# A nanobody against a Streptomyces CBM6 protein

Our target is a Streptomyces protein containing a CBM6 domain, a type of carbohydrate-binding module, and the sequence here may be just one domain of it. The site we are looking at combines exposed strands with neighbouring loops rich in glycine and proline.

Here is the target: MLERGLAGADFDEQSGVAIVDRTKTAGDAVAPAHGGTAELVHRFCDFGAGVREVTARVAGEGTVELSLDGGPVLATLTLDTPTDGPYAYTDLTAGLVADGVHDVRLRLRGPLRLAHVGFSG

And here is the starting nanobody: QVQLVESGGGLVQAGGSLRLSCAASGSISSFFELGWYRQAPGKQRELVAVIFGGVNPYYADSVEGRSTISSDNAKNTVYLQLSSLKPEDTAVYYCNAEVPDDTNPGYAVDYWGQGTQVTVSS

Predicted starting complex, target first:
Amino acid sequence: MLERGLAGADFDEQSGVAIVDRTKTAGDAVAPAHGGTAELVHRFCDFGAGVREVTARVAGEGTVELSLDGGPVLATLTLDTPTDGPYAYTDLTAGLVADGVHDVRLRLRGPLRLAHVGFSG
Amino acid sequence: QVQLVESGGGLVQAGGSLRLSCAASGSISSFFELGWYRQAPGKQRELVAVIFGGVNPYYADSVEGRSTISSDNAKNTVYLQLSSLKPEDTAVYYCNAEVPDDTNPGYAVDYWGQGTQVTVSS
């Protein structure tokens, strides 16, 4: 079970992202680098006996897609109305059924900042 | 390395207007964030206006409706037009950019200008 979730900047692999300020006073987030999509991989995420929901803390506008182990997209989180500021984070929630150990792949699109991804059952 | 140079500050009477400029030494089209913060004596630095994600301007409540942020990518310059100025707008205004770090791929780095003083007399 992932007790604290996944901090956006604690990835094992990335393509097309940059580690950016979460806010000007504290923390890190990730954003797609100029011109496109970005991918993050968090390896060896243990969902234990299971989770049923994923929550992404994001600011800006865009999408976060989640897949496991190179498989199909299992959850899509869309922020289609820009938040009120680059540091005005909101939580997006989608269903996700998973148990055991997986590599989590996140694909980011649009001008968004991803601070954290949490899971609950 | 990116340098940010502010200009356009000065002394103005309440109700007046100023246009602040910030010239960047690099291509601002690649920046994650570009905008303006201010700091009055004895206070914390606060956001004034910013263009984030290359798309949307954001304004702090204290200047919303009386300010406009804009950019000129060809000149690598961001502007802040302030109107209906009040004595509480008196502060040093700093340009800030969050920029891809050429020396640490996958990281962004903040740059701050030297600041330009804005003083609004009553």
């Amino acid at each position: 079970m992932l007790e604290r979730g996944l901090a956006g900047a604690d990835f094992d692999e990335q393509s097309g992202v940059a580690i950016v300020d979460r806010t000007k006073t504290a923390g890190d987030a990730v954003a797609p680098a100029h011109g496109g999509t970005a991918e993050l991989v968090h390896r060896f995420c243990d969902f234990g006996a299971g989770v049923r929901e994923v929550t992404a803390r994001v600011a800006g506008e865009g999408t976060v897609e989640l897949s496991l182990d190179g498989g199909p997209v299992l959850a899509t989180l869309t922020l289609d109305t820009p938040t009120d500021g680059p540091y005005a984070y909101t939580d997006l929630t989608a269903g996700l059924v998973a148990d055991g150990v997986h590599d989590v792949r996140l694909r980011l699109r649009g001008p968004l900042r991803l601070a954290h991804v949490g899971f609950s059952g | 390395q990116v340098q940010l140079v502010e200009s356009g500050g000065g002394l103005v009477q309440a109700g007046g207007s100023l246009r602040l400029s910030c010239a960047a030494s690099g291509s601002i089209s690649s920046f994650f964030e570009l905008g303006w913060y201010r700091q009055a004596p004895g206070k914390q630095r606060e956001l004034v206006a910013v263009i984030f994600g290359g798309v949307n301007p954001y304004y702090a409540d204290s200047v919303e409706g009386r300010s406009t942020i804009s950019s000129d990518n060809a000149k690598n310059t961001v502007y802040l037009q302030l109107s209906s100025l009040k004595p509480e707008d008196t502060a040093v205004y700093y340009c800030n950019a969050e920029v891809p770090d050429d020396t640490n791929p996958g990281y962004a780095v903040d740059y701050w200008g030297q600041g330009t003083q804005v003083t609004v007399s009553s």

Residues are numbered sequentially along each chain, not by an antibody scheme. Every structure and every change in binding you will meet is a computed prediction, unconfirmed by measurement.

At the start, the binder's CDR3 runs along the target strand around I19 and reaches the charged target residues D21, K24 and R113. CDR1 rests near target A31 and Y87, and CDR2 covers the target loop around P86. In each round, we compare a variant with the parent sequence, the best design up to that point.

## CDR3 along the target strand

We begin with D110S, a variant predicted to bind the target far worse. The binder's D110 forms a salt bridge with target K24, although it also sits near the like charge of target D21. Serine gives up both the attraction and the repulsion, and the model no longer settles on a reliable pose. The attraction seems to matter more.

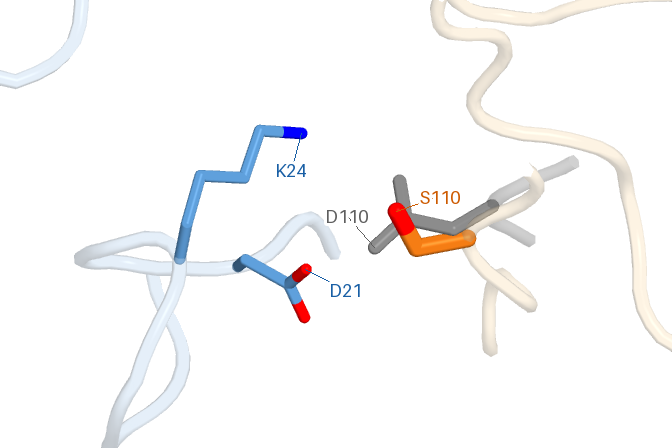
D110S beside target D21 and K24, with the old side chain gray, the new one orange and target residues blue, as in all the close-ups. Dashes in these pictures mark polar contacts in a single prediction; the discussion ignores those that don't recur across predictions.

If the binder takes on Y107S, its engagement with the target is expected to be impaired. The tyrosine lies against target I19, and with serine the placement becomes uncertain. Presumably a small polar side chain cannot cover that isoleucine as a ring does.

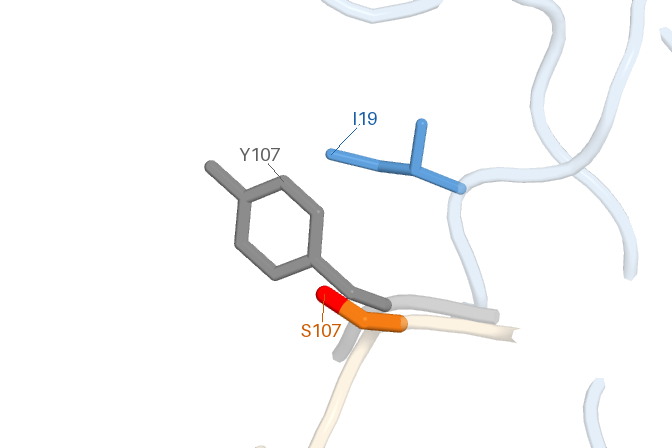
Y107S with target I19.

For the E98Q variant, the interface is computed to bind worse. The binder's E98 is busy: it touches target V20 and D21, hydrogen bonds to the D21 backbone, and makes a salt bridge with target R113. Glutamine has nearly the same shape but no charge, and it yields no dependable pose. That points to the charge being useful, even so close to D21.

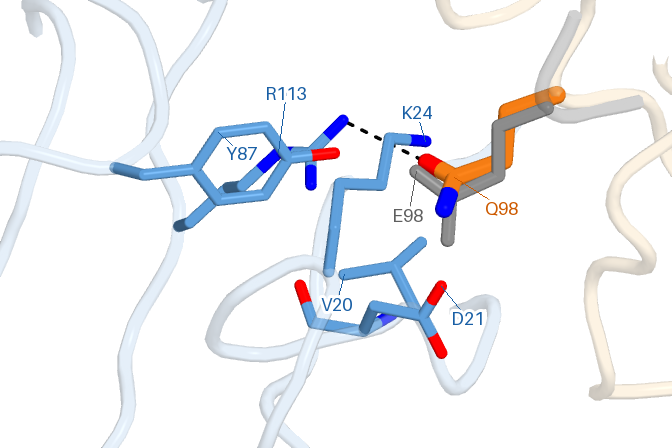
E98Q with target V20, D21, K24, Y87 and R113.

## CDR2 and CDR3 on their sides of the site

The N56Y+T103D variant is predicted to bind the target better. In CDR2, N56 only grazes target E61, whereas tyrosine hydrogen bonds to it and packs against both E61 and target P82. Position 103, in CDR3, makes no lasting contact before or after. The tyrosine is the likelier contributor, but the mutations arrive together, so we cannot divide the credit. Both enter the parent sequence.

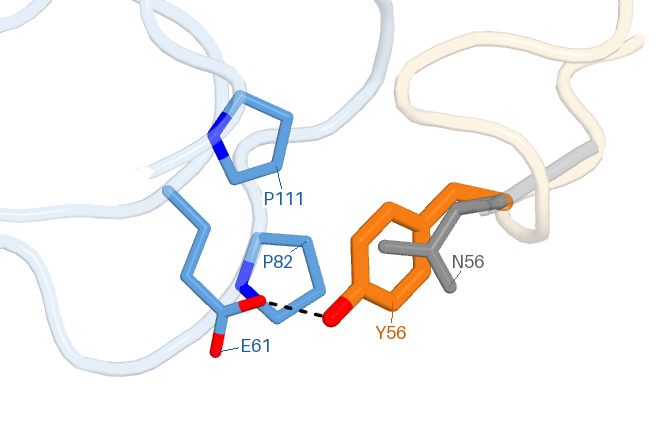
N56Y with target E61, P82 and P111.

With G53N, we expect engagement to be severely impaired. This CDR2 glycine just brushes target P111, and the asparagine variant cannot be placed with confidence. So faint a contact explains little. Perhaps there is no room for a side chain, or the loop needs a backbone shape that glycine adopts more easily.

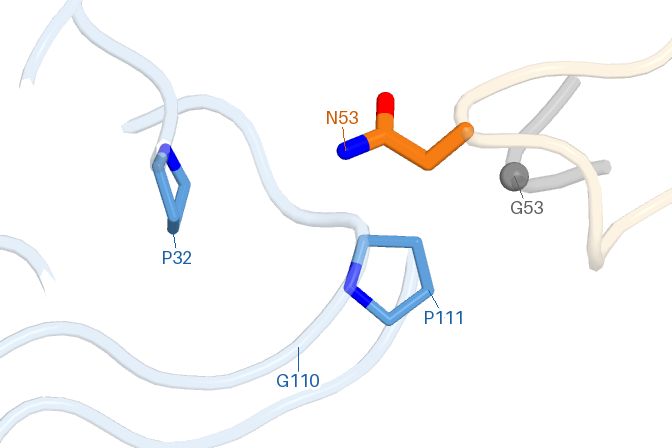
G53N with target P32, G110 and P111.

For A108R, the modelled interface binds far worse. The binder's A108 pairs backbone to backbone with target I19, and it nestles against target V20. Arginine leaves the pose unresolved. A long, charged side chain is probably hard to fit where the two backbones come so close.

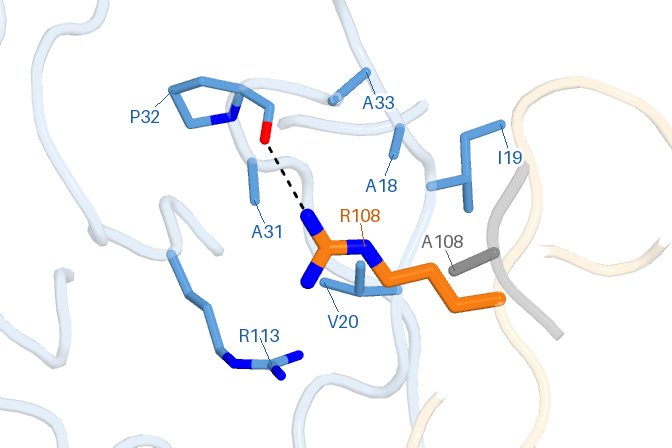
A108R with target A18, I19, V20, A31, P32, A33 and R113.

The E98D variant is also predicted to bind far worse. This time we keep the charge and shorten the side chain by one carbon, and no convincing pose emerges. Taken with the glutamine result, this suggests that the binder needs both charge and reach here to meet target R113 and the D21 backbone.

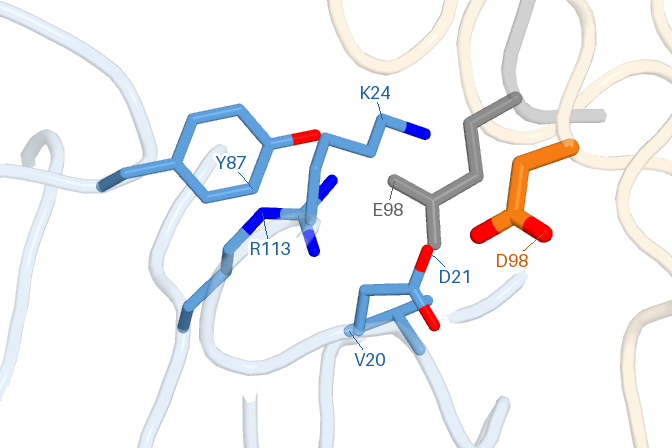
E98D with target V20, D21, K24, Y87 and R113.

If the binder takes on V50N+D110W, its computed engagement is badly impaired. V50, in CDR2, offers a nonpolar surface to target P86, and asparagine makes that surface polar. Tryptophan, meanwhile, puts bulk in place of the acid that pairs with target K24. The pose is uncertain, and either mutation, or both, could be responsible.

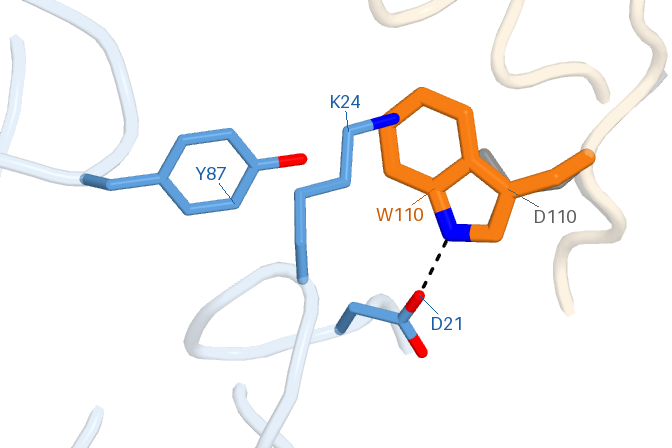
D110W with target D21, K24 and Y87.

For Y56G, the interface is predicted to bind far worse. Glycine strips away the hydrogen bond to target E61 and the ring that covers E61 and P82, and the model loses its hold on the pose. This supports a real role for the tyrosine, though glycine may also loosen the loop itself.

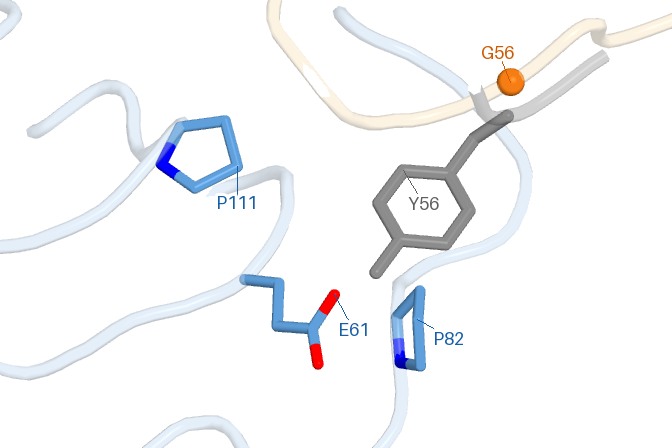
Y56G with target E61, P82 and P111.

The F52P+A108P variant binds far worse in the prediction. The binder's F52 lies over target G85 and P86, while A108 pairs with the backbone of target I19. Proline removes the aromatic ring at one position and the backbone NH at both, and it can distort a strand. With no trustworthy pose and no test of either proline alone, we cannot say which does the harm.

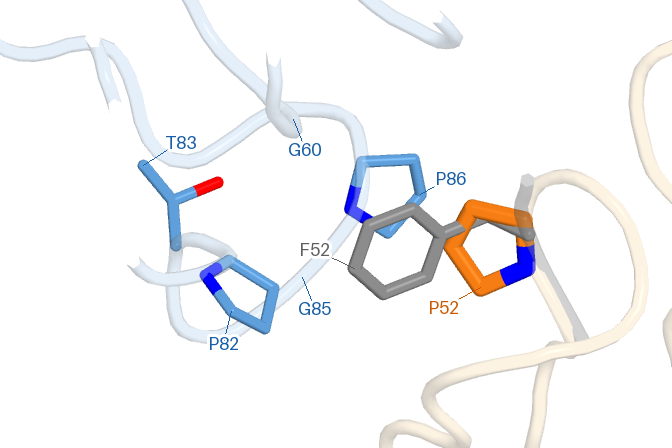
F52P, with the variant laid onto the earlier design's pose, beside target G60, P82, T83, G85 and P86.

With D110G, engagement is expected to be strongly impaired, and again the binder has no clear placement. Serine, tryptophan and glycine differ greatly, yet none can form a salt bridge with target K24. That shared loss is the simplest reading, bearing in mind that tryptophan comes with a second mutation.

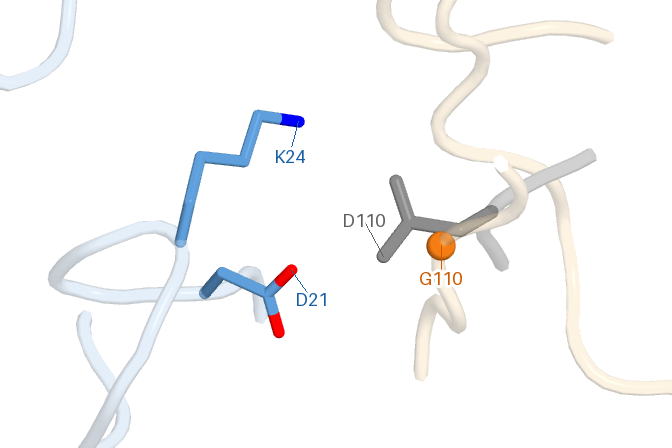
D110G with target D21 and K24.

For Y58F, the computed interface binds worse. In the parent sequence, this CDR2 tyrosine rests on target D84, G85 and P86. Phenylalanine keeps D84 and G85 but loses P86. The only chemical difference is the hydroxyl, which may extend or position the ring, although we see no hydrogen bond from it to the target.

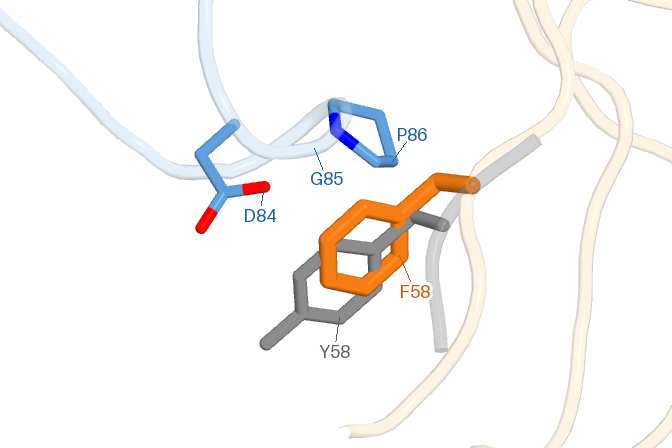
Y58F with target D84, G85 and P86.

Now E98Q comes up again, on the parent sequence carrying N56Y+T103D, and it is predicted to bind far worse. As before, the neutral amide cannot make the salt bridge to target R113, and no stable placement is found. The contacts gained in CDR2 apparently do not compensate.

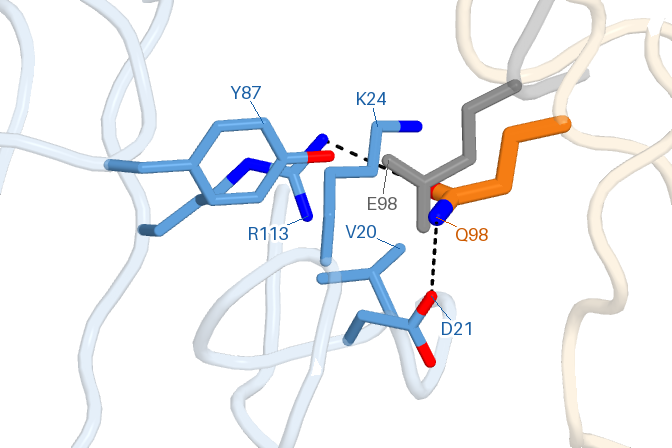
E98Q in the newer parent sequence, with target V20, D21, K24, Y87 and R113.

## CDR3 at the strand edge, CDR1 beside it

If the binder takes on G106D, its modelled engagement is impaired. Like glycine, the aspartate keeps a backbone hydrogen bond with target I19. It adds a hydrogen bond to target Q14, and the binder's E33 gains a salt bridge with target R113. So these contacts do not explain the loss. One possibility is that a charge pays too much to shed water beside this largely nonpolar stretch.

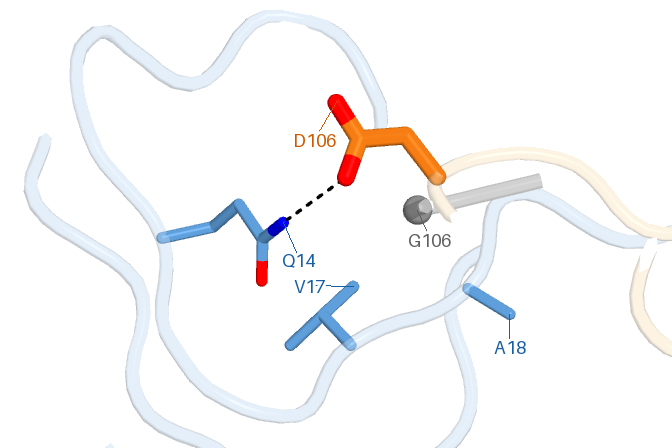
G106D with target Q14, V17 and A18.

For F32Y, the interface is expected to bind far worse. The binder's F32, in CDR1, sits among target A18, V20, A31 and A33. Tyrosine keeps A18 and A33, but loses V20 and A31 and touches target H34 instead. Elsewhere, binder E33 gains a salt bridge to target R113 and binder F52 reaches target P111, while binder Y58 comes off target P86. The hydroxyl seems to push the ring out of a snug, nonpolar hollow.

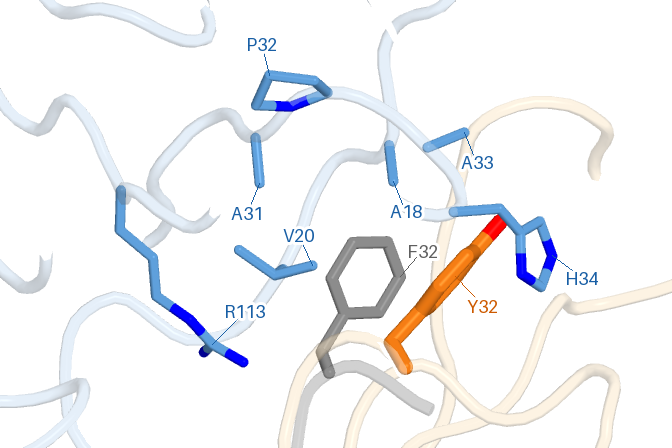
F32Y with target A18, V20, A31, P32, A33, H34 and R113.

The G106P variant is predicted to bind the target better. The backbone hydrogen bond with target I19 survives, presumably through the carbonyl, since proline has no NH to donate. The ring now also packs against I19, and it may stiffen CDR3 in a useful shape. Unlike aspartate, it adds contact without bringing a charge. G106P joins the parent sequence.

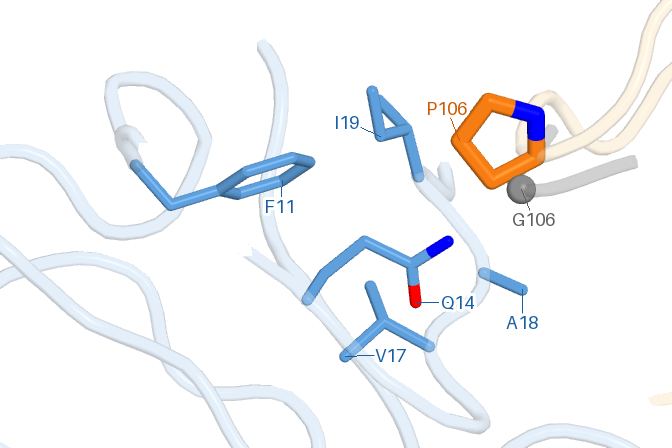
G106P with target F11, Q14, V17, A18 and I19.

When this new parent sequence takes on F32Y, its computed engagement is impaired. The tyrosine keeps target V20 this time, along with A18 and A33, but again loses A31. Binder Y56 picks up target P111, and binder P100 loses target H34. In both backgrounds, then, the hollow appears to prefer a ring without the hydroxyl.

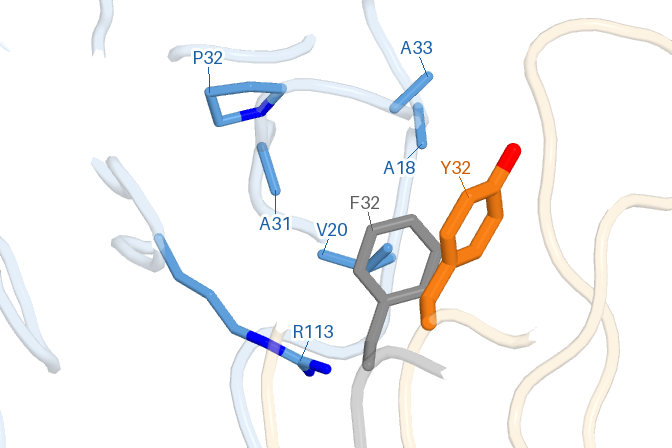
F32Y in the G106P background, with target A18, V20, A31, P32, A33 and R113.

For S30N, the interface is predicted to bind better. This CDR1 serine hardly reaches target H34, whereas the longer asparagine both hydrogen bonds to the histidine and packs against it. The binder's framework residue W112 also comes into contact with target K24. An amide seems well matched to this polar rim, and we carry S30N forward.

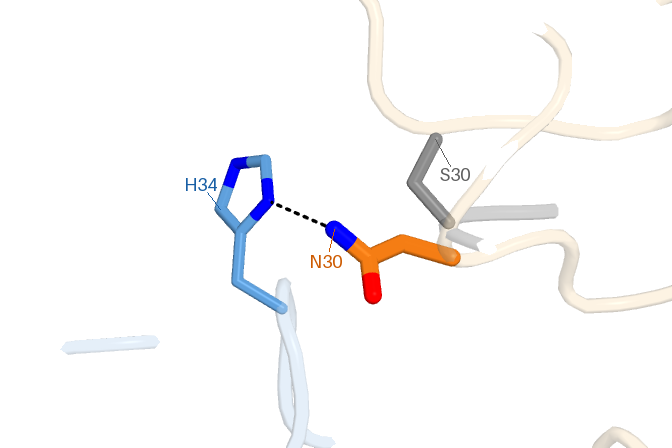
S30N with target H34.

## The interface as a whole

That brings us to the best design overall, S30N+N56Y+T103D+G106P. It is predicted to bind far better than the starting nanobody, and its modelled interface is a confident one.

Here is its sequence: QVQLVESGGGLVQAGGSLRLSCAASGSISNFFELGWYRQAPGKQRELVAVIFGGVYPYYADSVEGRSTISSDNAKNTVYLQLSSLKPEDTAVYYCNAEVPDDDNPPYAVDYWGQGTQVTVSS

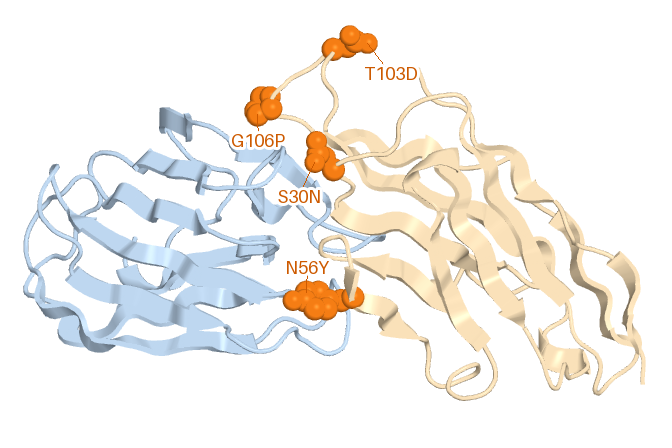
The whole final complex, with the target pale blue, the binder pale orange and the side chains that differ from the start as orange spheres.

So what does this target want from a binder? Along its strand, the predictions favor backbone pairing with target I19 through binder positions 106 and 108. They prefer proline at 106, an aromatic ring at 107 and a small alanine at 108. For the target's charged patch, they favor glutamate at binder position 98, which reaches R113 and K24 in the final model, and aspartate at 110, facing K24. Binder E33, Y37, N96 and W112 also gather around that lysine, though their roles are untested.

In CDR1, the predictions favor phenylalanine at 32 for the nonpolar hollow and asparagine at 30 for target H34. In CDR2, they favor glycine at 53, tyrosine at 56 against target E61 and P82, and tyrosine at 58 over target D84 and G85. Binder V50 and F52 cover target P86, but they change only alongside other mutations, so the case for them is weaker, as it is for D103.

What the predictions disfavor is removing the charge at binder positions 98 or 110, shortening 98, putting aspartate at 106 or arginine at 108, and stripping the rings from 56 or 107. Even a hydroxyl has its place: it is favored at 58 and best avoided at 32. The modelled gains come with side chains that add close contact where there was little, while the strand pairing and the acidic anchors stay intact.